Minibinder design against a Streptomyces ANTAR domain-containing protein

The target is an ANTAR domain-containing protein from Streptomyces, with the sequence: MGADPAERTANPDVTGELRGAPPHAHRLEAETQAQMRAEITQLRQALSSRTVIGQAQGMLMALAACSADEAWDVLVEVSQRTNIKLREVAAALVAAAGGNELPASVRVPLRQSVRRVRNAG

The starting minibinder is: MKLLILKAYLKNLKLDLGDTENILKEIEKANISEEEKKELIEYYSEEKKEIKEDMEETKKMIKEEEAQ

Predicted complex (target, then binder):
Amino acid sequence: MGADPAERTANPDVTGELRGAPPHAHRLEAETQAQMRAEITQLRQALSSRTVIGQAQGMLMALAACSADEAWDVLVEVSQRTNIKLREVAAALVAAAGGNELPASVRVPLRQSVRRVRNAG
Amino acid sequence: MKLLILKAYLKNLKLDLGDTENILKEIEKANISEEEKKELIEYYSEEKKEIKEDMEETKKMIKEEEAQ
Repeated sequence: MGADPAERTANPDVTGELRGAPPHAHRLEAETQAQMRAEITQLRQALSSRTVIGQAQGMLMALAACSADEAWDVLVEVSQRTNIKLREVAAALVAAAGGNELPASVRVPLRQSVRRVRNAG
Repeated sequence: MKLLILKAYLKNLKLDLGDTENILKEIEKANISEEEKKELIEYYSEEKKEIKEDMEETKKMIKEEEAQ
């Protein structure tokens, strides 16, 4: 029985997954200025998260000589094993390329996942 | 780039190796049963072997990248 990280650290991760408005141009004309700013902020945050995940995928493709899909699987596996959100795992990996040390909690699952992918090719 | 990423990964593997060697030392001193010690030593000895293999592969990739 593996550790169940949800029992002590469960926070709902709800806001970034919701889409408020229908297709982009649809019906924004009725929204208040505050609603428009909130939507822009949410979009900027979503785009920033995708950038760091893409950067981490590129790094993993280099580390494991693997496809972008395989790199995605590595990020998901590490996120699941650590109970750390996917974007935060990606950010830690990108920061490590800049000279920061990876936390040991991420470092070991990352090594094991990279090794598995390297051996599967 | 790829070379910088590979060198950073090698540095992290060296940290993992050092941590694993320290864990093996701590297992010998641990107040646990001899059966548990044997299981943990076997596990971390295999980890150590795997880390060394991954270091050699990463060094090989670094040399290949430097040759380009």

All structures here are computed models of the complex, and all binding outcomes are predictions rather than measurements.

The first variant is N12Q, in the binder's first helix, where Asn12 rests against target Arg107. Carrying N12Q, the binder is predicted to interact with the target far more strongly than the starting sequence does. Gln12 keeps the Arg107 contact, touches target Leu102 and hydrogen bonds to the backbone of target Asn100 and Leu102, while binder Lys11 gains a hydrogen bond to the backbone of target Gly99. The extra methylene probably lets the amide reach this loop, whose backbone groups are not tied up in a helix. This variant becomes the parent sequence.

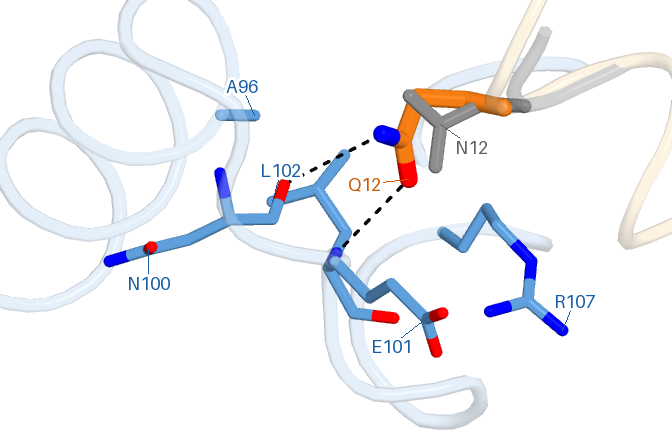
N12Q beside target Asn100, Leu102 and Arg107, with the old side chain in gray, the new one in orange and target residues in blue. These views use one predicted model apiece and draw its polar contacts as dashes; the description keeps to bonds found in a majority of the models.

In I5V/K11R/Q12E, binder Ile5 starts against target Met59 and Leu63, and Lys11 and Gln12 hold the target loop. Predicted binding worsens, and the parent sequence stays. Val5 keeps the same partners, and Arg11 bonds to the backbone of target Ala96 and Asn100 instead of Gly99. Glu12 forms a salt bridge with target Arg107 but loses the Asn100 bond, plausibly because a carboxylate cannot donate a hydrogen bond. The effects of these replacements cannot be separated.

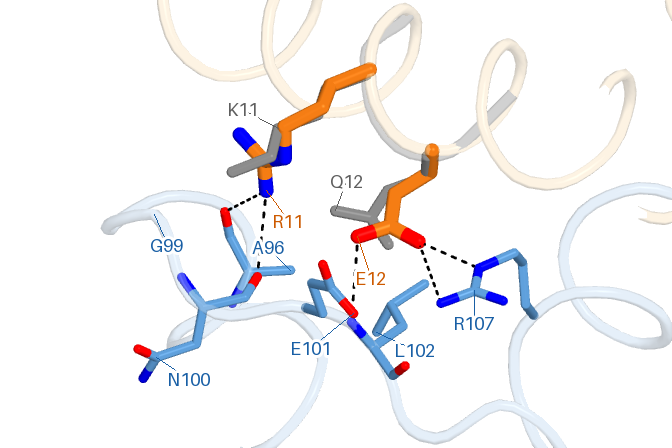
Q12E and K11R near target Ala96, Gly99, Asn100, Leu102 and Arg107.

D16A replaces a first-helix aspartate that forms salt bridges with target Arg107 and Arg111. It likely makes the binder much looser than the parent sequence and is dropped. Ala16 has no lasting target contact, and the Lys11 bond to target Gly99 and the Leu15 contact with Arg107 also disappear. Binder Glu50 and Asp54 pick up Arg111, but this apparently cannot substitute for a carboxylate placed between the arginines.

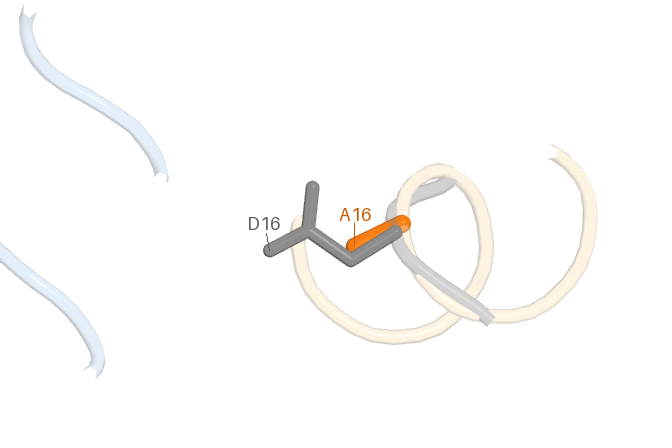
D16A with the old binder laid onto the new pose and no target residue close enough to draw.

I5H changes the binder isoleucine lying against target Met59 and Leu63. Carrying it, the binder forms a weaker modeled interaction than the parent sequence, which is kept. His5 touches only Met59, and binder Glu50 loses a backbone hydrogen bond with target Arg115. A flat, polar ring probably suits this hydrophobic patch less well than an aliphatic chain.

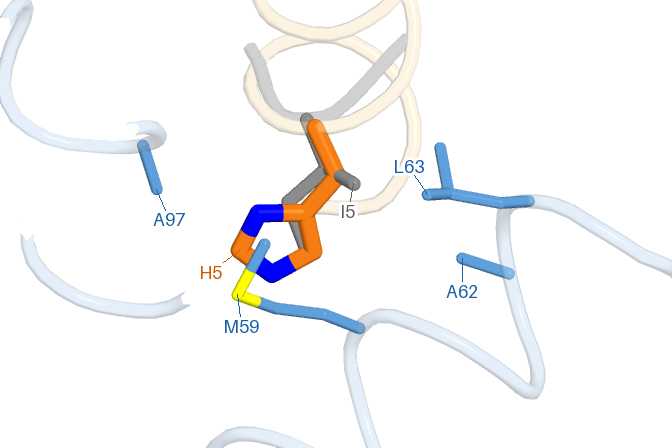
I5H beside target Met59, Ala62, Leu63 and Ala97.

T58I alters the binder's second helix, where Thr58 hydrogen bonds to target Arg118. Computed binding worsens, so the replacement is set aside. Ile58 makes no stable target contact, and binder Tyr9 leaves target Val114. Binder Ala8 gains a contact with target Ala97 and binder Glu57 a salt bridge with Arg118, but these seem not to repay the loss of the hydroxyl.

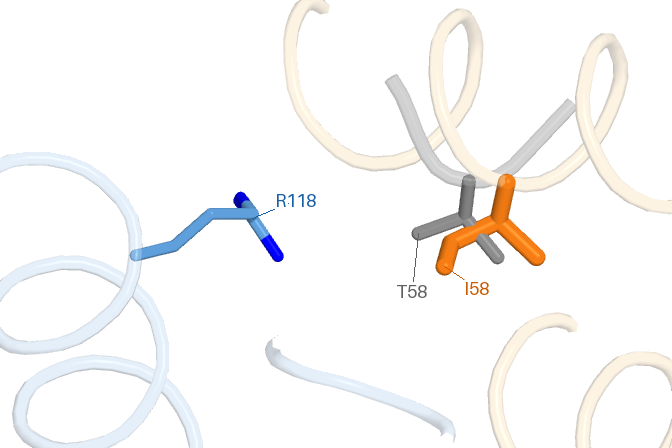
T58I beside target Arg118.

E47I replaces a second-helix glutamate paired with target Arg111. The result is likely a looser binder, and the parent sequence remains. Ile47 only grazes Arg111, and the salt bridge between binder Glu50 and target Arg115 also goes. A hydrocarbon side chain offers nothing to balance the arginine's charge, which may account for the decline.

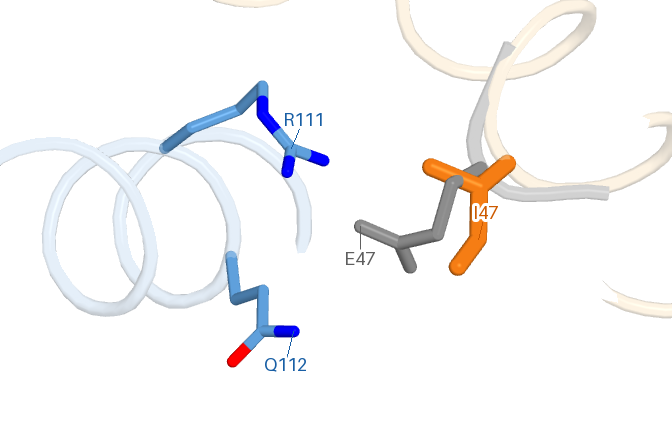
E47I near target Arg111 and Gln112.

Q12T/L15G/E50Y changes the binder's loop-binding Gln12, its Leu15 against target Glu101 and Arg107, and its Glu50 paired with target Arg115. The predicted interaction is far weaker than that of the parent sequence, and the variant is dropped. The model finds no reliable placement for the binder, so new contacts cannot be read. Threonine may be too short for the loop, and glycine tends to destabilize helices, but neither is tested alone.

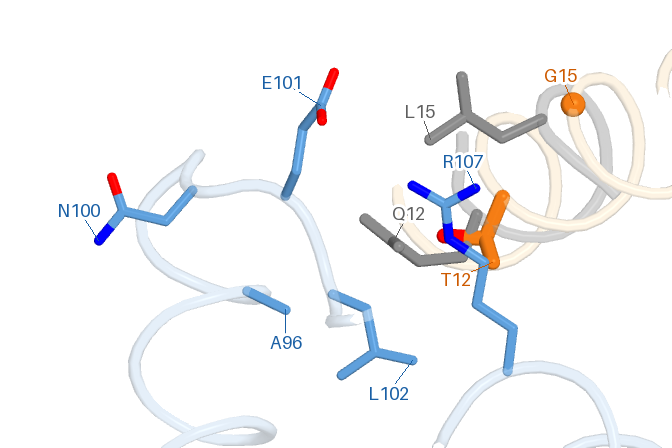
Q12T and L15G with target Asn100, Glu101, Leu102 and Arg107.

In K11F/E57T/K59R, binder Lys11 starts bonded to the backbone of target Gly99, Glu57 touches target Arg118, and Lys59 has no regular partner. Predicted binding improves, and this variant becomes the parent sequence. Phe11 lies against target Glu101, Thr57 keeps the Arg118 contact, Arg59 stays free, and binder Ala8 meets target Ala97. The ring may cover the loop more usefully than a flexible lysine, although the gain belongs to the replacements as a set.

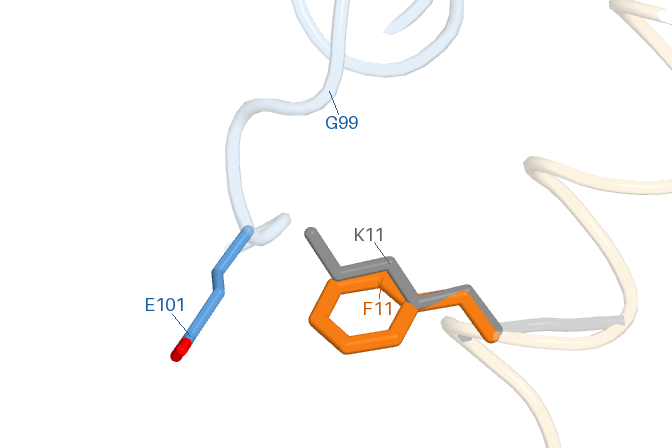
K11F beside target Gly99 and Glu101.

E28K reverses a first-helix charge that has no persistent target contact. It likely leaves the binder neither tighter nor looser, and is not carried forward. Lys28 also stays off the target, which fits the lack of effect.

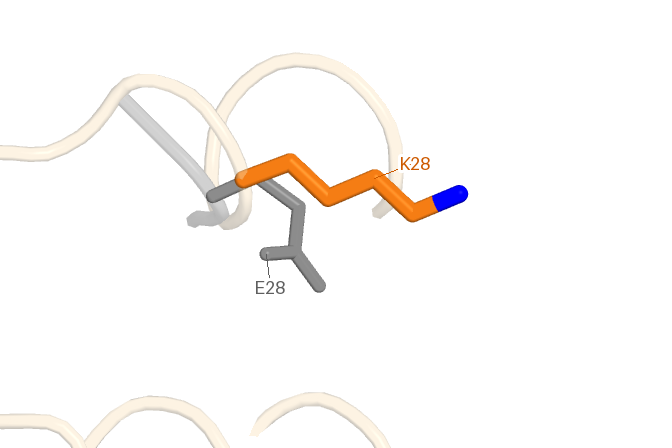
E28K, with no target residue close enough to draw.

I5K/Y43V/E50Q replaces binder Ile5 at target Met59 and Leu63, Tyr43 at the fringe of target Gln112, and Glu50 at target Arg115. With these, the modeled interaction is far weaker than that of the parent sequence, which stays. No trustworthy pose emerges. A charged lysine on the hydrophobic patch is a plausible cause, but the other replacements may contribute.

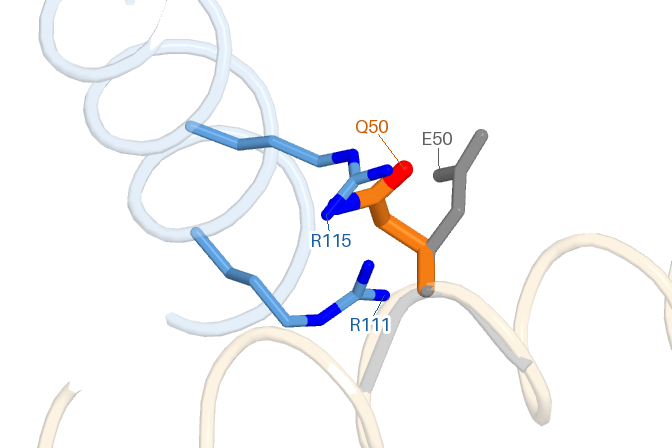
E50Q near target Arg111 and Arg115, with the variant laid onto the earlier design's pose.

I51L swaps a second-helix isoleucine resting on target Arg111 for its isomer. Predicted binding worsens sharply, and the replacement is dropped. Leu51 still touches Arg111, so the contacts do not explain the result. Moving the branch point farther from the backbone may disturb the local fit.

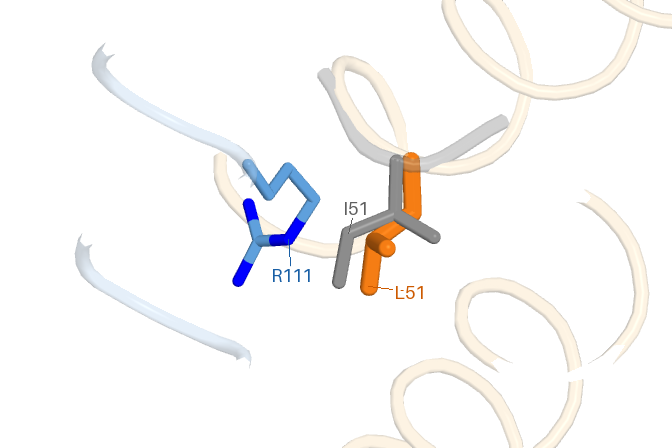
I51L beside target Arg111.

L15W/E50K/E53D changes binder Leu15, which lies on target Glu101 and Arg107, along with Glu50 and Glu53, both paired with target Arg115. The binder is likely far looser, and the parent sequence is unchanged. Its position on the target is uncertain. Lys50 could repel Arg115, Asp53 could fall short of it, and Trp15 could crowd the loop, but the variant does not distinguish these.

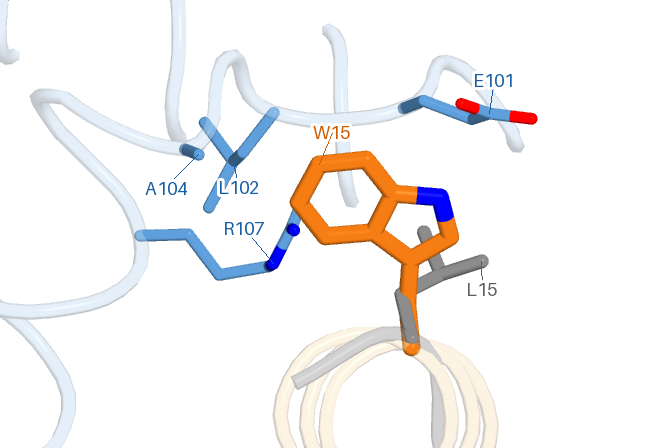
L15W near target Glu101, Leu102, Ala104 and Arg107, with the variant laid onto the earlier design's pose.

F11W/L15K/E50G again replaces binder Leu15 and Glu50, together with Phe11, which touches target Glu101. The computed interaction is far weaker than that of the parent sequence, and none of the replacements is kept. Lys15 adds a salt bridge with Glu101, but Trp11 has no settled contact and Gly50 hardly reaches target Arg115. Binder Gln12 loses its bonds to the loop backbone and binder Ala8 leaves target Ala97, suggesting that the added charge pair cannot offset a poorly seated first helix.

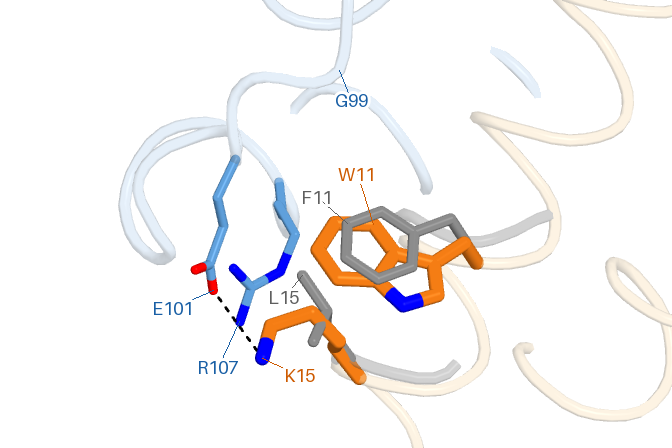
L15K and F11W near target Gly99, Glu101 and Arg107.

E50N on its own replaces the binder glutamate that touches target Arg115 and forms a salt bridge with it. Predicted binding improves, and this becomes the parent sequence. Asn50 stays against Arg115 and hydrogen bonds to it, with a backbone hydrogen bond as well. Binder Glu53 and Asp54 already supply negative charge to this arginine, so a short, well-placed amide may be worth more than another acid.

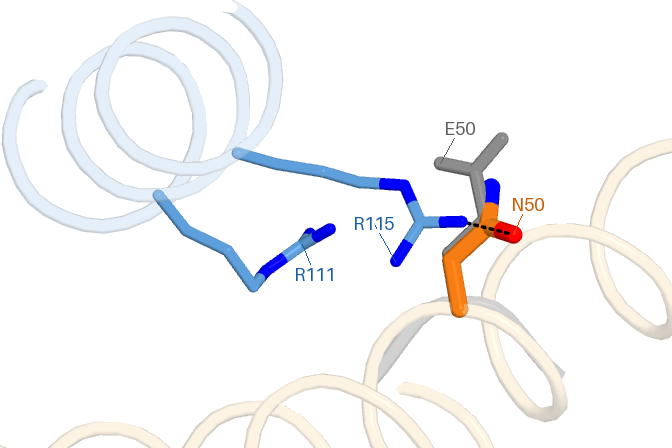
E50N near target Arg111 and Arg115.

Q12W replaces the binder glutamine bonded to the backbone of target Asn100 and Leu102. It likely makes the binder looser than the parent sequence and is not kept. Trp12 touches target Leu93, Ala96, Leu102 and Arg107, but the backbone bonds vanish. Binder Ala8 also leaves target Ala97, and Phe11 and Leu15 leave target Glu101, so the bulky ring probably displaces its neighbors.

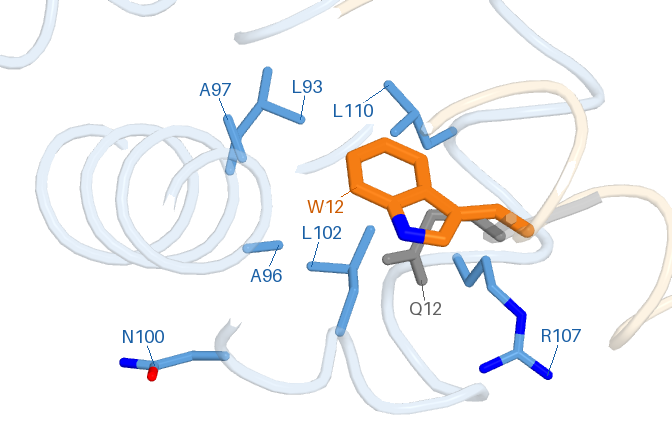
Q12W among target Leu93, Ala96, Asn100, Leu102 and Arg107.

E26Q/S33D/K63R changes binder residues in the first helix, the connecting loop and the second helix, none in steady contact with the target. The predicted interaction is far weaker than that of the parent sequence, which is retained. The model cannot place this variant with confidence, and the earlier contacts offer no explanation.

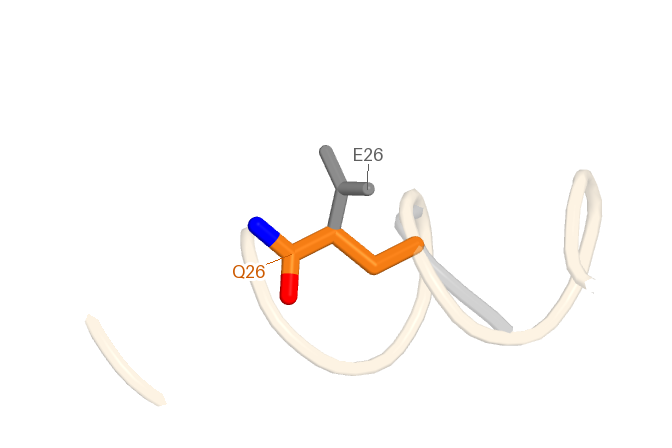
E26Q with the variant laid onto the earlier design's pose and no target residue close enough to draw.

I51V shortens the binder isoleucine resting on target Arg111. Computed binding holds, and the parent sequence keeps Ile51. Val51 maintains the contact. Valine shares isoleucine's branch at the beta carbon and leucine does not, which suggests that shape near the backbone matters more here than size.

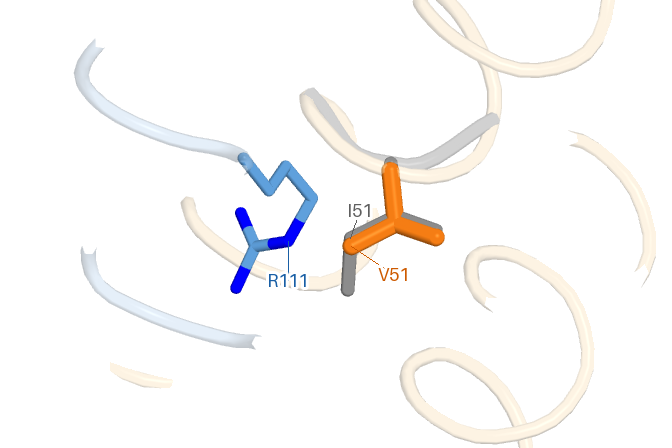
I51V beside target Arg111.

In L4F/Q12L/E47D, binder Leu4 starts just brushing target Ala97, Gln12 holds the target loop, and Glu47 bonds to target Arg111 and Gln112. The variant is likely a much looser binder and is dropped. Phe4 settles against Ala97, and Asp47 keeps the salt bridge but loses Gln112. Leu12 retains only target Arg107, while binder Ala8 loses Ala97 and Phe11 and Leu15 lose target Glu101. The resemblance to Q12W points to the missing amide, though the other replacements may share responsibility.

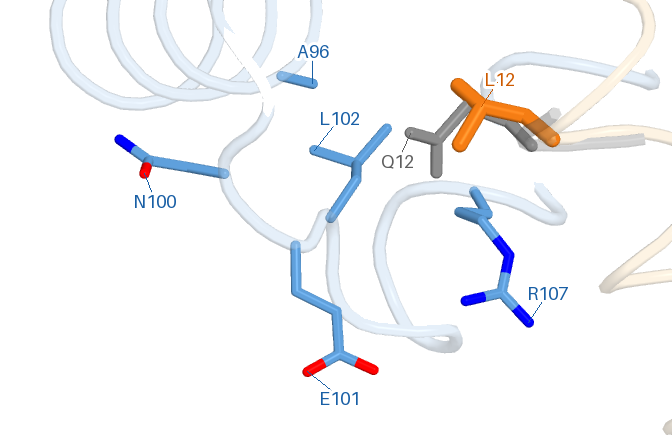
Q12L near target Asn100, Glu101, Leu102 and Arg107.

E34K reverses a second-helix charge with no regular target partner. The binder's predicted interaction roughly matches that of the parent sequence, which stays. Lys34 likewise remains clear of the target, so little change is expected.

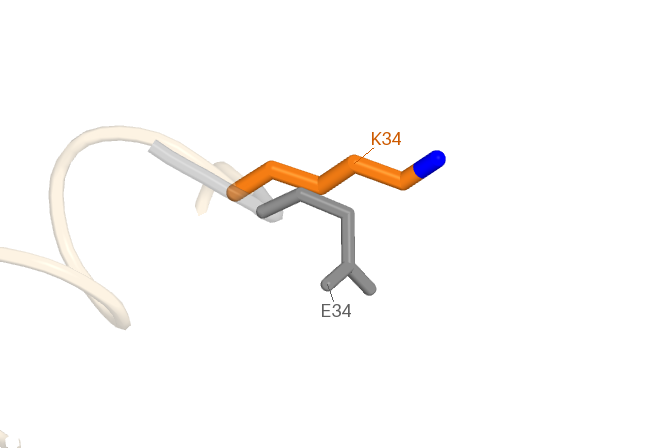
E34K, with no target residue close enough to draw.

The best design overall carries K11F/N12Q/E50N/E57T/K59R. It has a confidently modeled interface and is predicted to bind far better than the starting minibinder. Its sequence is: MKLLILKAYLFQLKLDLGDTENILKEIEKANISEEEKKELIEYYSEEKKNIKEDMETTRKMIKEEEAQ

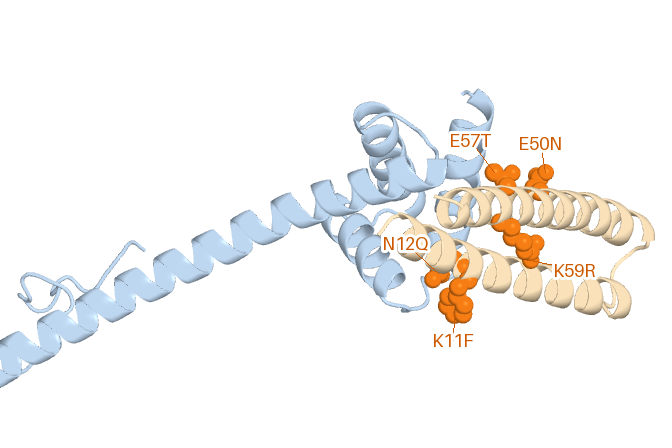
The final complex, with the target in pale blue, the binder in pale orange and side chains that differ from the start as orange spheres.

Against this target, the predictions favor a first helix with aliphatic Ile5 on target Met59 and Leu63, and Gln12 offering an amide to the backbone of target Asn100 and Leu102. Binder Phe11 and Leu15 cover target Glu101, though neither is tested alone. Along the target's arginine-rich helix, they favor acids at binder positions 16 and 47 for Arg107 and Arg111, beta-branched Ile or Val at 51 against Arg111, Asn50 beside Glu53 and Asp54 for Arg115, and the Thr58 hydroxyl for Arg118.

The predictions disfavor removing the acids at 16 or 47 or the hydroxyl at 58, and placing a polar ring at 5, a large hydrophobic group at 12 or leucine at 51. Single charge reversals at binder positions 28 and 34 appear neutral, but combined replacements away from the interface can still cost the modeled pose.